User: The target is the ribonuclease P protein component from an Actinomycetota bacterium.

Target sequence: MIGRLQRRSDFTRLTEEGTYVRFGGLWCRMIADSHLEQPQVGYAIGRSFGGAVQRNRMRRRLRVLLHTHADQLRPGLYLVGAQTSLLTASPADLGRAVDGLLHGITKHYE

Starting nanobody, numbered sequentially: DVQLVESGGGLVQPGGSLRLSCAASESDFSLYNMAWYRQGPGEQRELVAVIFSSGKIRYADSVKGRFTISRDNAKNMVYLLMSNLRPEDTAVYYCNRYNFSPWGQGTQVTVSS

Structure prediction before any mutation:
Amino acid sequence: MIGRLQRRSDFTRLTEEGTYVRFGGLWCRMIADSHLEQPQVGYAIGRSFGGAVQRNRMRRRLRVLLHTHADQLRPGLYLVGAQTSLLTASPADLGRAVDGLLHGITKHYE
Amino acid sequence: DVQLVESGGGLVQPGGSLRLSCAASESDFSLYNMAWYRQGPGEQRELVAVIFSSGKIRYADSVKGRFTISRDNAKNMVYLLMSNLRPEDTAVYYCNRYNFSPWGQGTQVTVSS
Repeated sequence: MIGRLQRRSDFTRLTEEGTYVRFGGLWCRMIADSHLEQPQVGYAIGRSFGGAVQRNRMRRRLRVLLHTHADQLRPGLYLVGAQTSLLTASPADLGRAVDGLLHGITKHYE
Repeated sequence: DVQLVESGGGLVQPGGSLRLSCAASESDFSLYNMAWYRQGPGEQRELVAVIFSSGKIRYADSVKGRFTISRDNAKNMVYLLMSNLRPEDTAVYYCNRYNFSPWGQGTQVTVSS
């Protein structure tokens, strides 16, 4: 199960102290927190990425892919963003980017 | 892969000062949290100071007021200015991305009269 990152204080904590990982045009700031029941994931897809429709589409695509791989995330706070190079990414390309990002996240915890 | 090269260590008398430097080869250096650690003889490695990509800074209690961490994102450098040094500050000092491996070789600081 993946929860949604909602609290302003959690976004602030991630921005100020989050560990940075990146792969394939995706990036993630994260903080491990074993007191949480599940991973809490948010998406930082800003105006530089594209118009509102494009941003919402990318958020949905990432949400689906991360939900599919939820067992690879330990409890904690995660903020995920995407560079504009991913605007035209095929489903296969985006899937590979997410897989690589998850590998980097998992390697950090090891 | 990132290379981190520590320098600036040496022998100094109690009360003296040293400035440690860390050169990083990372192209996204400004996005990483950077830290100094130290390991004394027979001791575990301990965090000394961290400077987050946001600019937030934290120090170990044992060095507050004496050590200053800073970074130069244009030059991919992290610094540790150590003042009012004490014999217990004797250790190998390591620069690292906060909570990442692997470790570099470090730079020896020895405080002795």

Advisor: All structures and binding effects here are computed rather than measured, and they may be mistaken.

User: The first trial is p.Lys56Ser. In the binder's CDR2, Lys56 lies against target Glu17 and forms a salt bridge with it. Is the variant predicted to bind more strongly?

Advisor: No, it appears to bind more weakly, and no reliable pose emerges. Serine is short and uncharged, so it probably gives up both the packing and the attraction to Glu17. The starting design remains the reference.

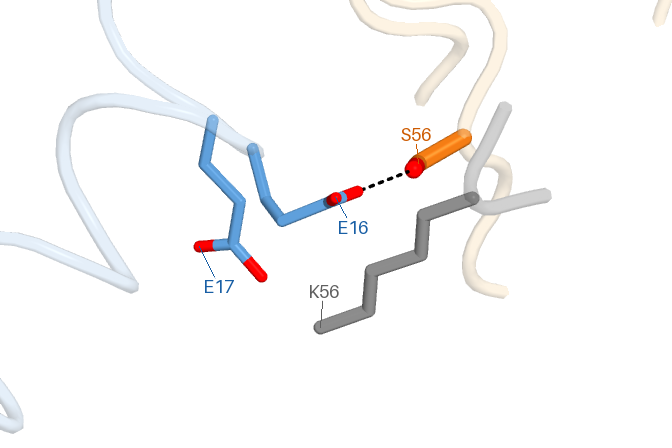
The p.Lys56Ser edit near target Glu16 and Glu17, with the old side chain gray, the new one orange and target residues blue. These views use one predicted model apiece and draw its polar contacts as dashes; the discussion ignores those that don't recur across predictions.

User: Nearby, binder Ser54 touches target Glu16 and hydrogen-bonds to its backbone. Suppose p.Ser54Phe were introduced. What would happen to binding?

Advisor: It is predicted to weaken, with the binder's placement uncertain. Phenylalanine has no hydroxyl to offer the backbone, and its ring may crowd this close contact.

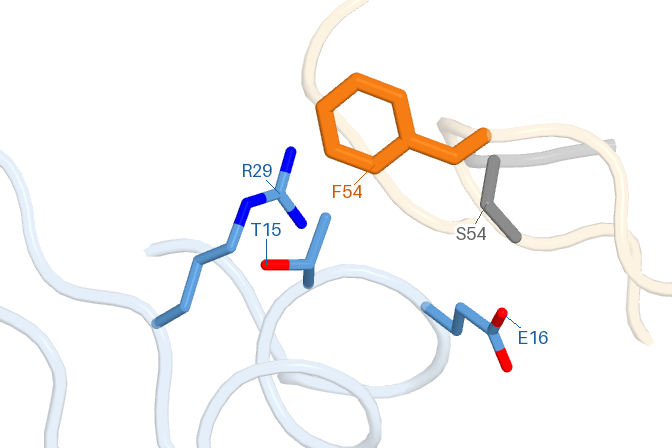
The p.Ser54Phe edit beside target Thr15, Glu16 and Arg29.

User: Asn33 in CDR1 hydrogen-bonds to the backbone of target Glu17 and Gly18. Does p.Asn33Leu retain, exceed or fall short of the reference's binding?

Advisor: It falls far short in the prediction, and the model finds no convincing pose. Leucine is similar in size, but its side chain cannot hydrogen-bond, which likely leaves the target's backbone groups without a partner.

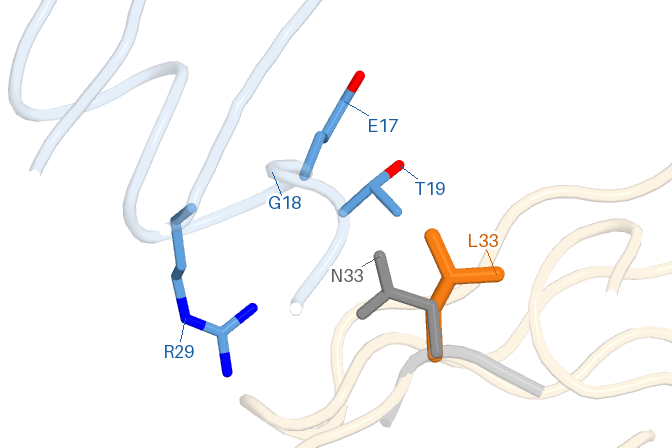
The p.Asn33Leu variant laid onto the reference pose, with target Glu17, Gly18, Thr19 and Arg29.

User: Should p.Asn33Thr, which puts a hydroxyl in place of that backbone-binding amide, bind worse than the reference?

Advisor: Yes, it is expected to bind worse, again without a dependable pose. The loss is smaller than with leucine, so polarity may help, but threonine probably lacks the amide's reach and geometry.

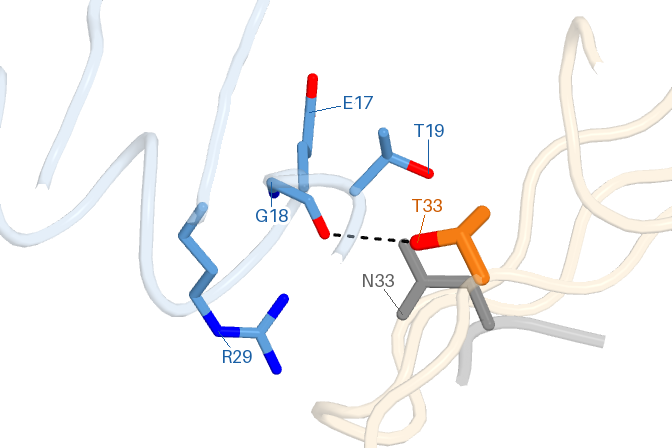
The p.Asn33Thr edit near target Glu17, Gly18, Thr19 and Arg29.

User: In CDR3, Phe100 rests against target Thr19 and His108. Does p.Phe100Leu make this a weaker binder?

Advisor: No, a stronger one by prediction, and it becomes the reference. Leu100 touches the same residues, so the contacts alone don't explain the gain. A smaller, more flexible hydrophobic side chain may fit more easily between the target's strand and helix.

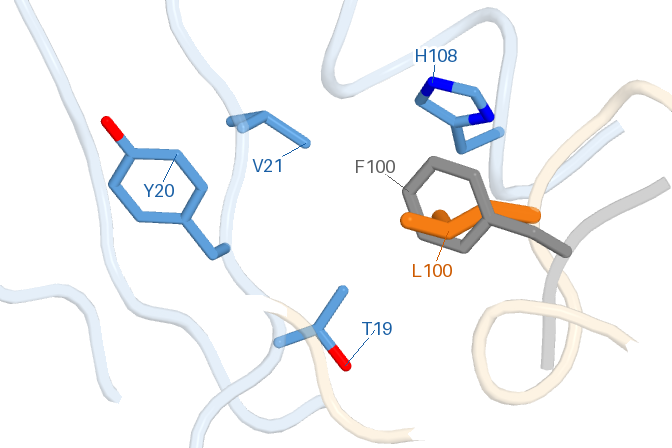
The p.Phe100Leu edit among target Thr19, Tyr20, Val21 and His108.

User: Asp28 in CDR1 lies against target Arg22 and makes a salt bridge with it. Is p.Asp28Gln predicted to bind more strongly?

Advisor: No, it appears comparable, so the reference keeps Asp28. Gln28 still leans on Arg22 and now hydrogen-bonds to it, suggesting that the negative charge is dispensable.

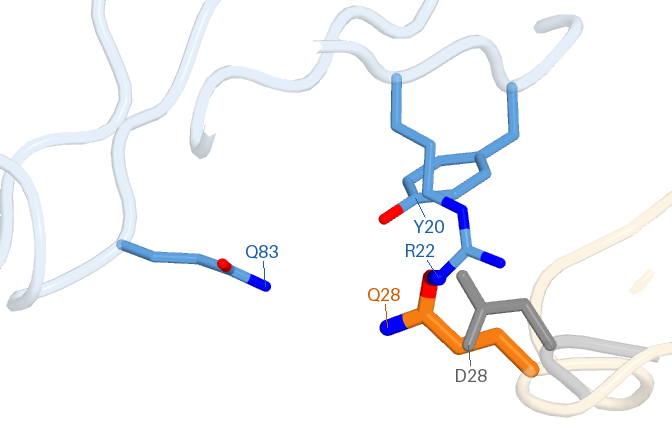
The p.Asp28Gln edit near target Tyr20, Arg22 and Gln83.

User: Ser101 in CDR3 has no steady contact with the target. What would p.Ser101Arg do to binding?

Advisor: Probably very little, according to the model, and Ser101 stays. Arg101 only grazes target Lys107 and Glu110, where any attraction to the glutamate may be offset by the lysine.

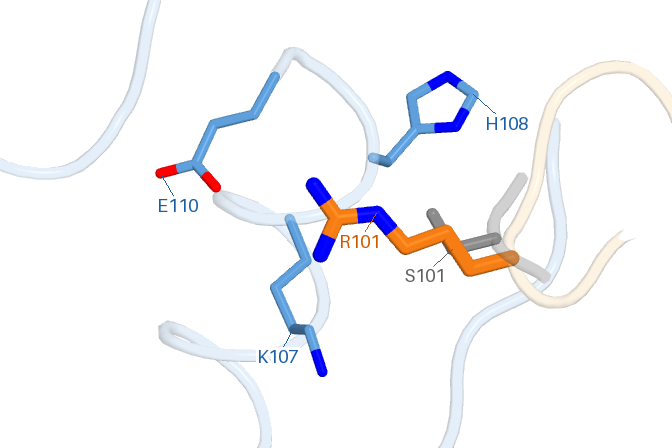
The p.Ser101Arg edit near target Lys107, His108 and Glu110.

User: Tyr32 in CDR1 sits against target Tyr20. Does p.Tyr32Asp retain, exceed or fall short of the reference's binding?

Advisor: Its predicted binding falls far short, and no trustworthy pose is found. A short, charged side chain is presumably a poor substitute for a broad ring against the target's tyrosine.

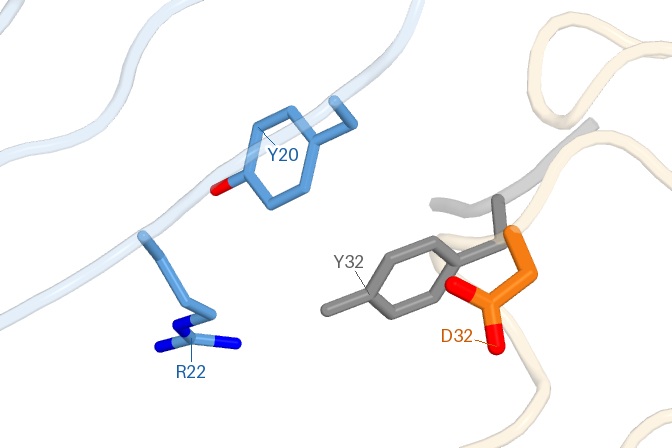
The p.Tyr32Asp edit beside target Tyr20 and Arg22.

User: Its neighbor in the binder, Leu31, also touches target Tyr20 and makes a backbone hydrogen bond with target Arg29. Should p.Leu31Ile bind worse than the reference?

Advisor: Yes, far worse in the prediction, with the pose unresolved. Isoleucine is similarly hydrophobic but branches right next to the backbone, which may distort the loop or crowd Tyr20.

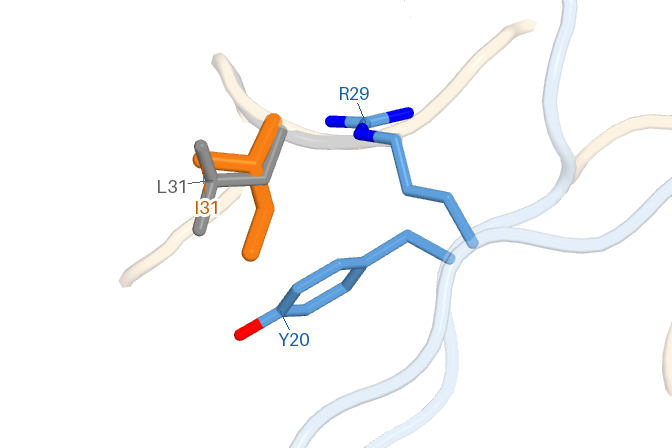
The p.Leu31Ile variant laid onto the reference pose, with target Tyr20 and Arg29.

User: Back at binder Tyr32, which meets target Tyr20, does p.Tyr32Leu make a weaker binder?

Advisor: Yes, it is predicted to be much weaker, and it cannot be placed with confidence. Since both aspartate and leucine lose heavily, hydrophobicity alone seems insufficient. The position probably needs tyrosine's flat ring, and perhaps its hydroxyl.

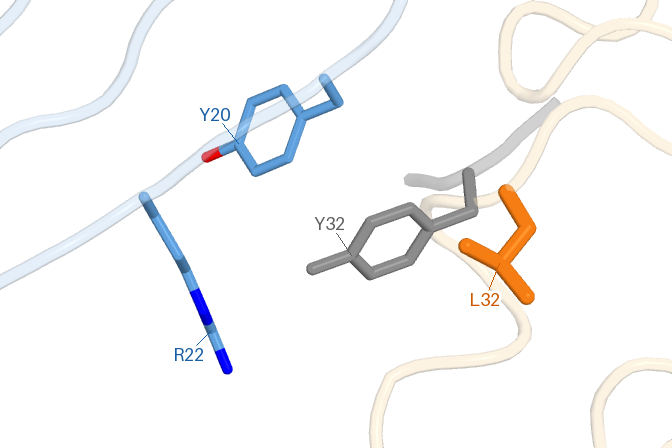
The p.Tyr32Leu edit beside target Tyr20 and Arg22.

User: Phe52 in CDR2 presses against target Glu17. Is p.Phe52Trp predicted to bind more strongly?

Advisor: No, it appears to bind far more weakly. Trp52 still contacts Glu17, but binder Asn33 loses its hydrogen bond to that residue's backbone, while binder Asp28 gains packing and a hydrogen bond with target Tyr20. The larger ring may push the binder out of its close fit.

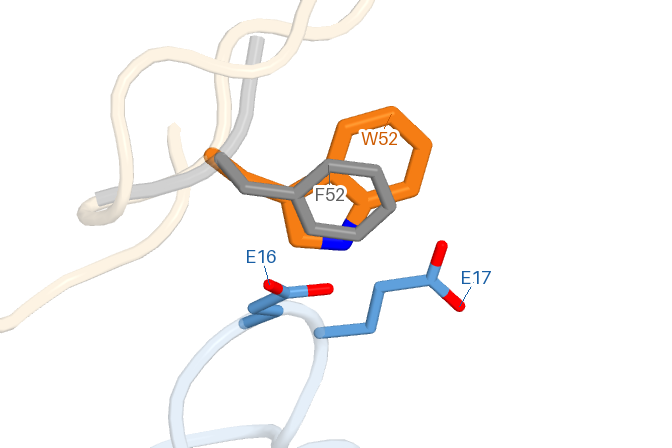
The p.Phe52Trp edit beside target Glu16 and Glu17.

User: The reference's Leu100 touches target Thr19 and His108. Suppose p.Leu100Arg were introduced. How would binding respond?

Advisor: The model expects it to weaken. Arg100 lies along His108 and hydrogen-bonds to it, but leaves Thr19. The new polar bond apparently does not repay the lost nonpolar packing.

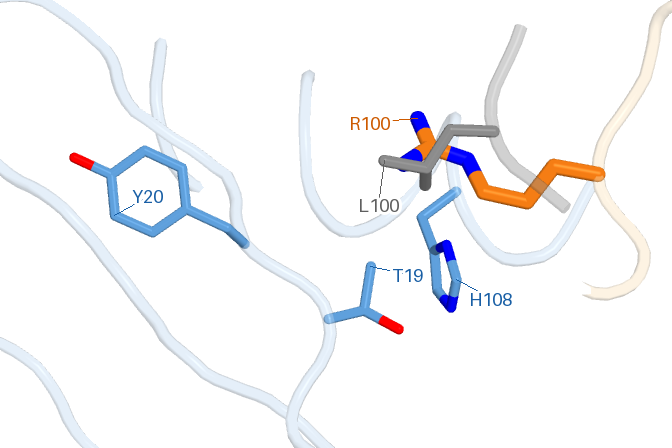
The p.Leu100Arg edit near target Thr19, Tyr20 and His108.

User: Arg97 in CDR3 makes no consistent target contact. Does p.Arg97Ala retain, exceed or fall short of the reference's binding?

Advisor: It is predicted to fall short. Ala97 just brushes target Thr19, binder Asp1 gains a salt bridge with target Lys107, and Leu100 reaches target Val21. These gains don't explain the loss; Arg97 may help hold CDR3 in shape.

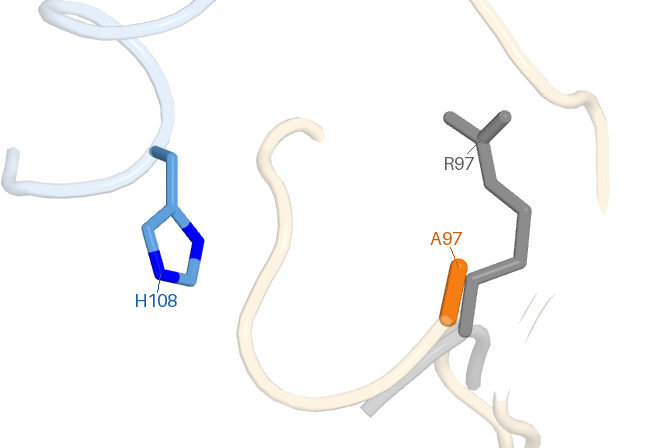
The p.Arg97Ala edit, shown with target His108.

User: Next along CDR3, Tyr98 makes only glancing contact with target Thr19. Should p.Tyr98Asp bind worse than the reference?

Advisor: No, it is predicted to bind far better, and it becomes the reference, carrying Leu100 with it. Asp98 sits against Thr19 and hydrogen-bonds to it, and Leu100 extends its contact to target Val21. A short hydrogen-bond acceptor likely suits threonine's hydroxyl better than a bulky ring and lets the loop settle closer.

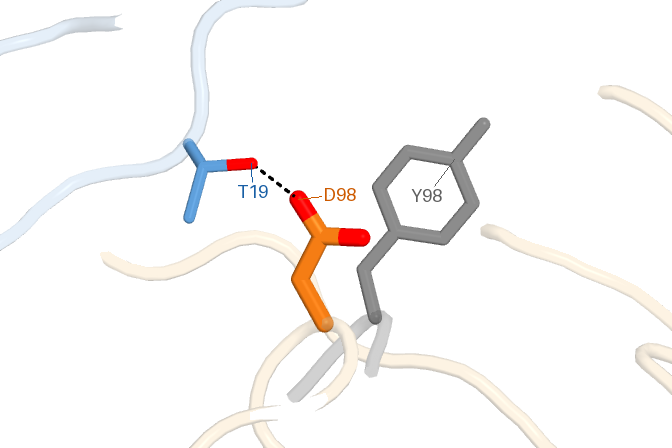
The p.Tyr98Asp edit beside target Thr19.

User: Binder Asp28 still pairs with target Arg22. Does reversing its charge with p.Asp28Arg make a weaker binder?

Advisor: No, predicted binding is essentially unchanged, and Asp28 stays. Arg28 lies against Arg22 despite their like charges. Together with the glutamine result, this suggests that the salt bridge contributes little, perhaps because it is exposed to water.

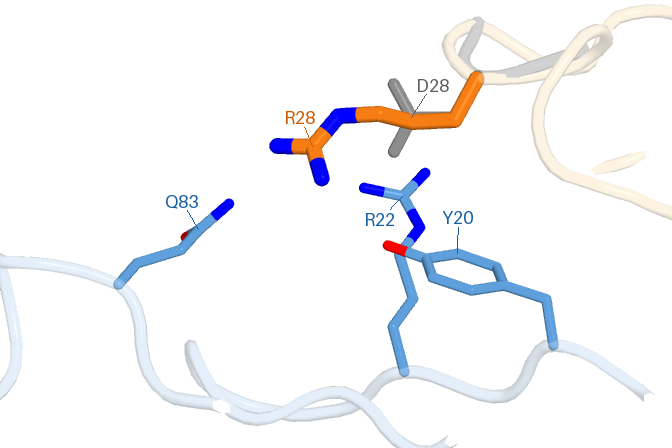
The p.Asp28Arg edit near target Tyr20, Arg22 and Gln83.

User: Binder Leu100 now contacts target Thr19, Val21 and His108. Is p.Leu100Ala predicted to bind more strongly?

Advisor: No, it appears to bind more weakly. Ala100 keeps no steady target contact, presumably because a methyl group cannot reach across this patch. Of the residues tried here, leucine seems to balance size and nonpolar character best.

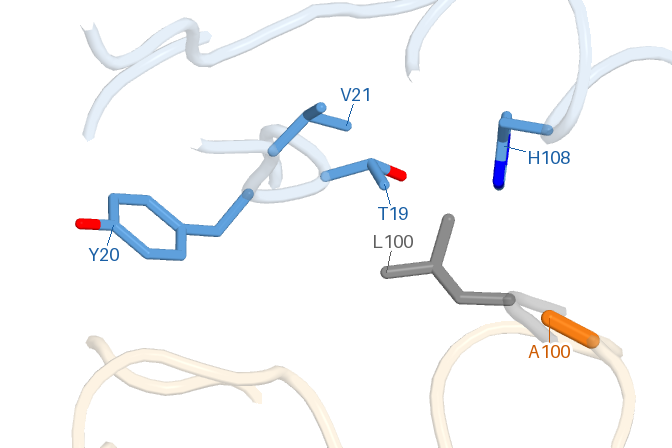
The p.Leu100Ala edit among target Thr19, Tyr20, Val21 and His108.

User: Arg58 in CDR2 forms a salt bridge with target Glu17. What would happen to binding with p.Arg58His?

Advisor: Little change is predicted, so Arg58 is kept. His58 has no lasting target contact, while binder Tyr32 gains a hydrogen bond to target Arg22. That bond may compensate, or Lys56 may already satisfy Glu17.

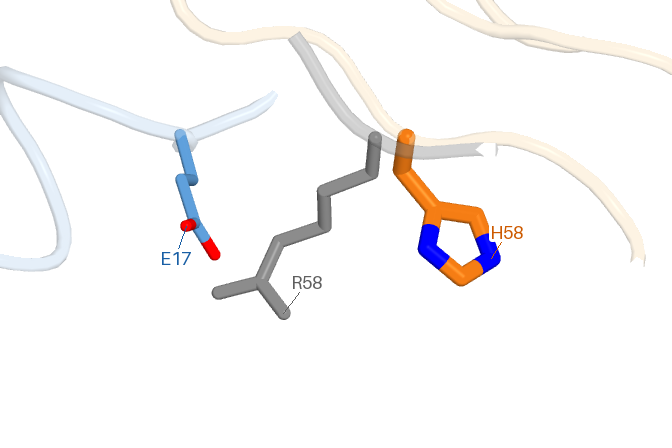
The p.Arg58His edit near target Glu17.

User: Binder Leu31 has its contact with target Tyr20 and its backbone hydrogen bond with target Arg29. Does p.Leu31Asn retain, exceed or fall short of the reference's binding?

Advisor: It retains it in the prediction, and Leu31 stays. Asn31 preserves both interactions, and binder Asp28 adds packing and a hydrogen bond with Tyr20. Asparagine branches at the same carbon as leucine, unlike isoleucine, so shape seems to matter more here than hydrophobicity.

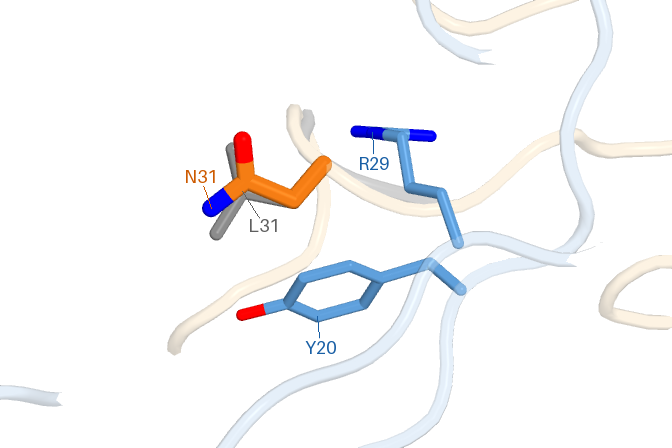
The p.Leu31Asn edit beside target Tyr20 and Arg29.

User: Asn99 in CDR3 only skims target His108. Should p.Asn99Thr bind worse than the reference?

Advisor: No, it is expected to bind about the same, and the edit is not kept. Thr99 nestles against target Thr19 and His108, but Leu100 loses Thr19 and Val21, and binder Asn33 loses its bond to the Glu17 backbone. The gains and losses plausibly cancel.

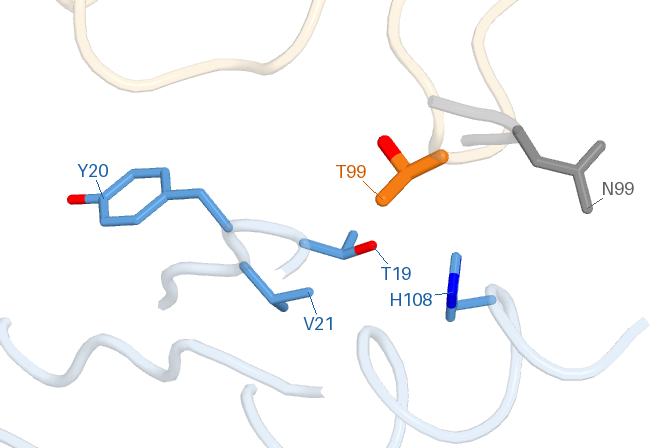
The p.Asn99Thr edit among target Thr19, Tyr20, Val21 and His108.

User: Which design comes out best overall?

Advisor: The p.Tyr98Asp/p.Phe100Leu variant, which is predicted to bind far better than the starting nanobody. Its modelled interface is moderately confident and also shows salt bridges from binder Glu26 to target Arg22 and from binder Lys56 to target Glu16.

Final sequence: DVQLVESGGGLVQPGGSLRLSCAASESDFSLYNMAWYRQGPGEQRELVAVIFSSGKIRYADSVKGRFTISRDNAKNMVYLLMSNLRPEDTAVYYCNRDNLSPWGQGTQVTVSS

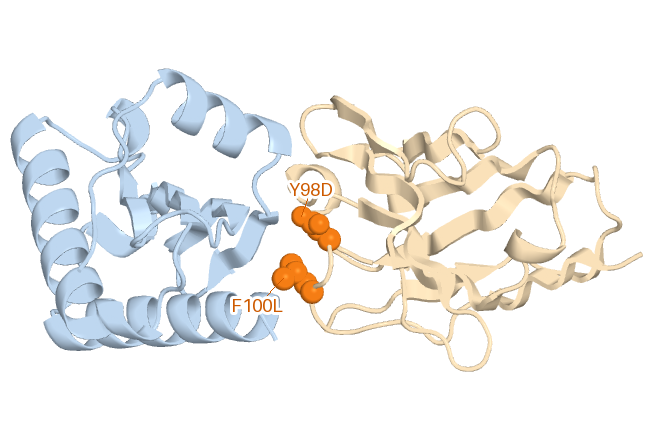
The final complex, with the target pale blue, the binder pale orange and the side chains changed from the start as orange spheres.

User: What does this target want from a binder?

Advisor: The predictions favor a close fit along the target's stretch from Glu16 to Val21, extending to His108. In CDR3, that means a short hydrogen-bond acceptor, Asp98, facing target Thr19, and a medium-sized hydrophobic residue, Leu100, across target Thr19, Val21 and His108. Arg97 is worth keeping even without a steady contact.

In CDR1, they favor the Asn33 amide against the target's backbone, and aromatic Tyr32 with leucine or asparagine at position 31 against target Tyr20. In CDR2, they favor small, polar Ser54 at target Glu16, with Phe52 and positively charged Lys56 at target Glu17. Binder positions 28, 58, 99 and 101 tolerate the substitutions tried, so not every salt bridge appears to matter.

The predictions argue against extra bulk at binder positions 52 and 54, branching next to the backbone at 31, removing the ring at 32, the amide at 33 or the lysine at 56, and a tiny or positively charged side chain at 100.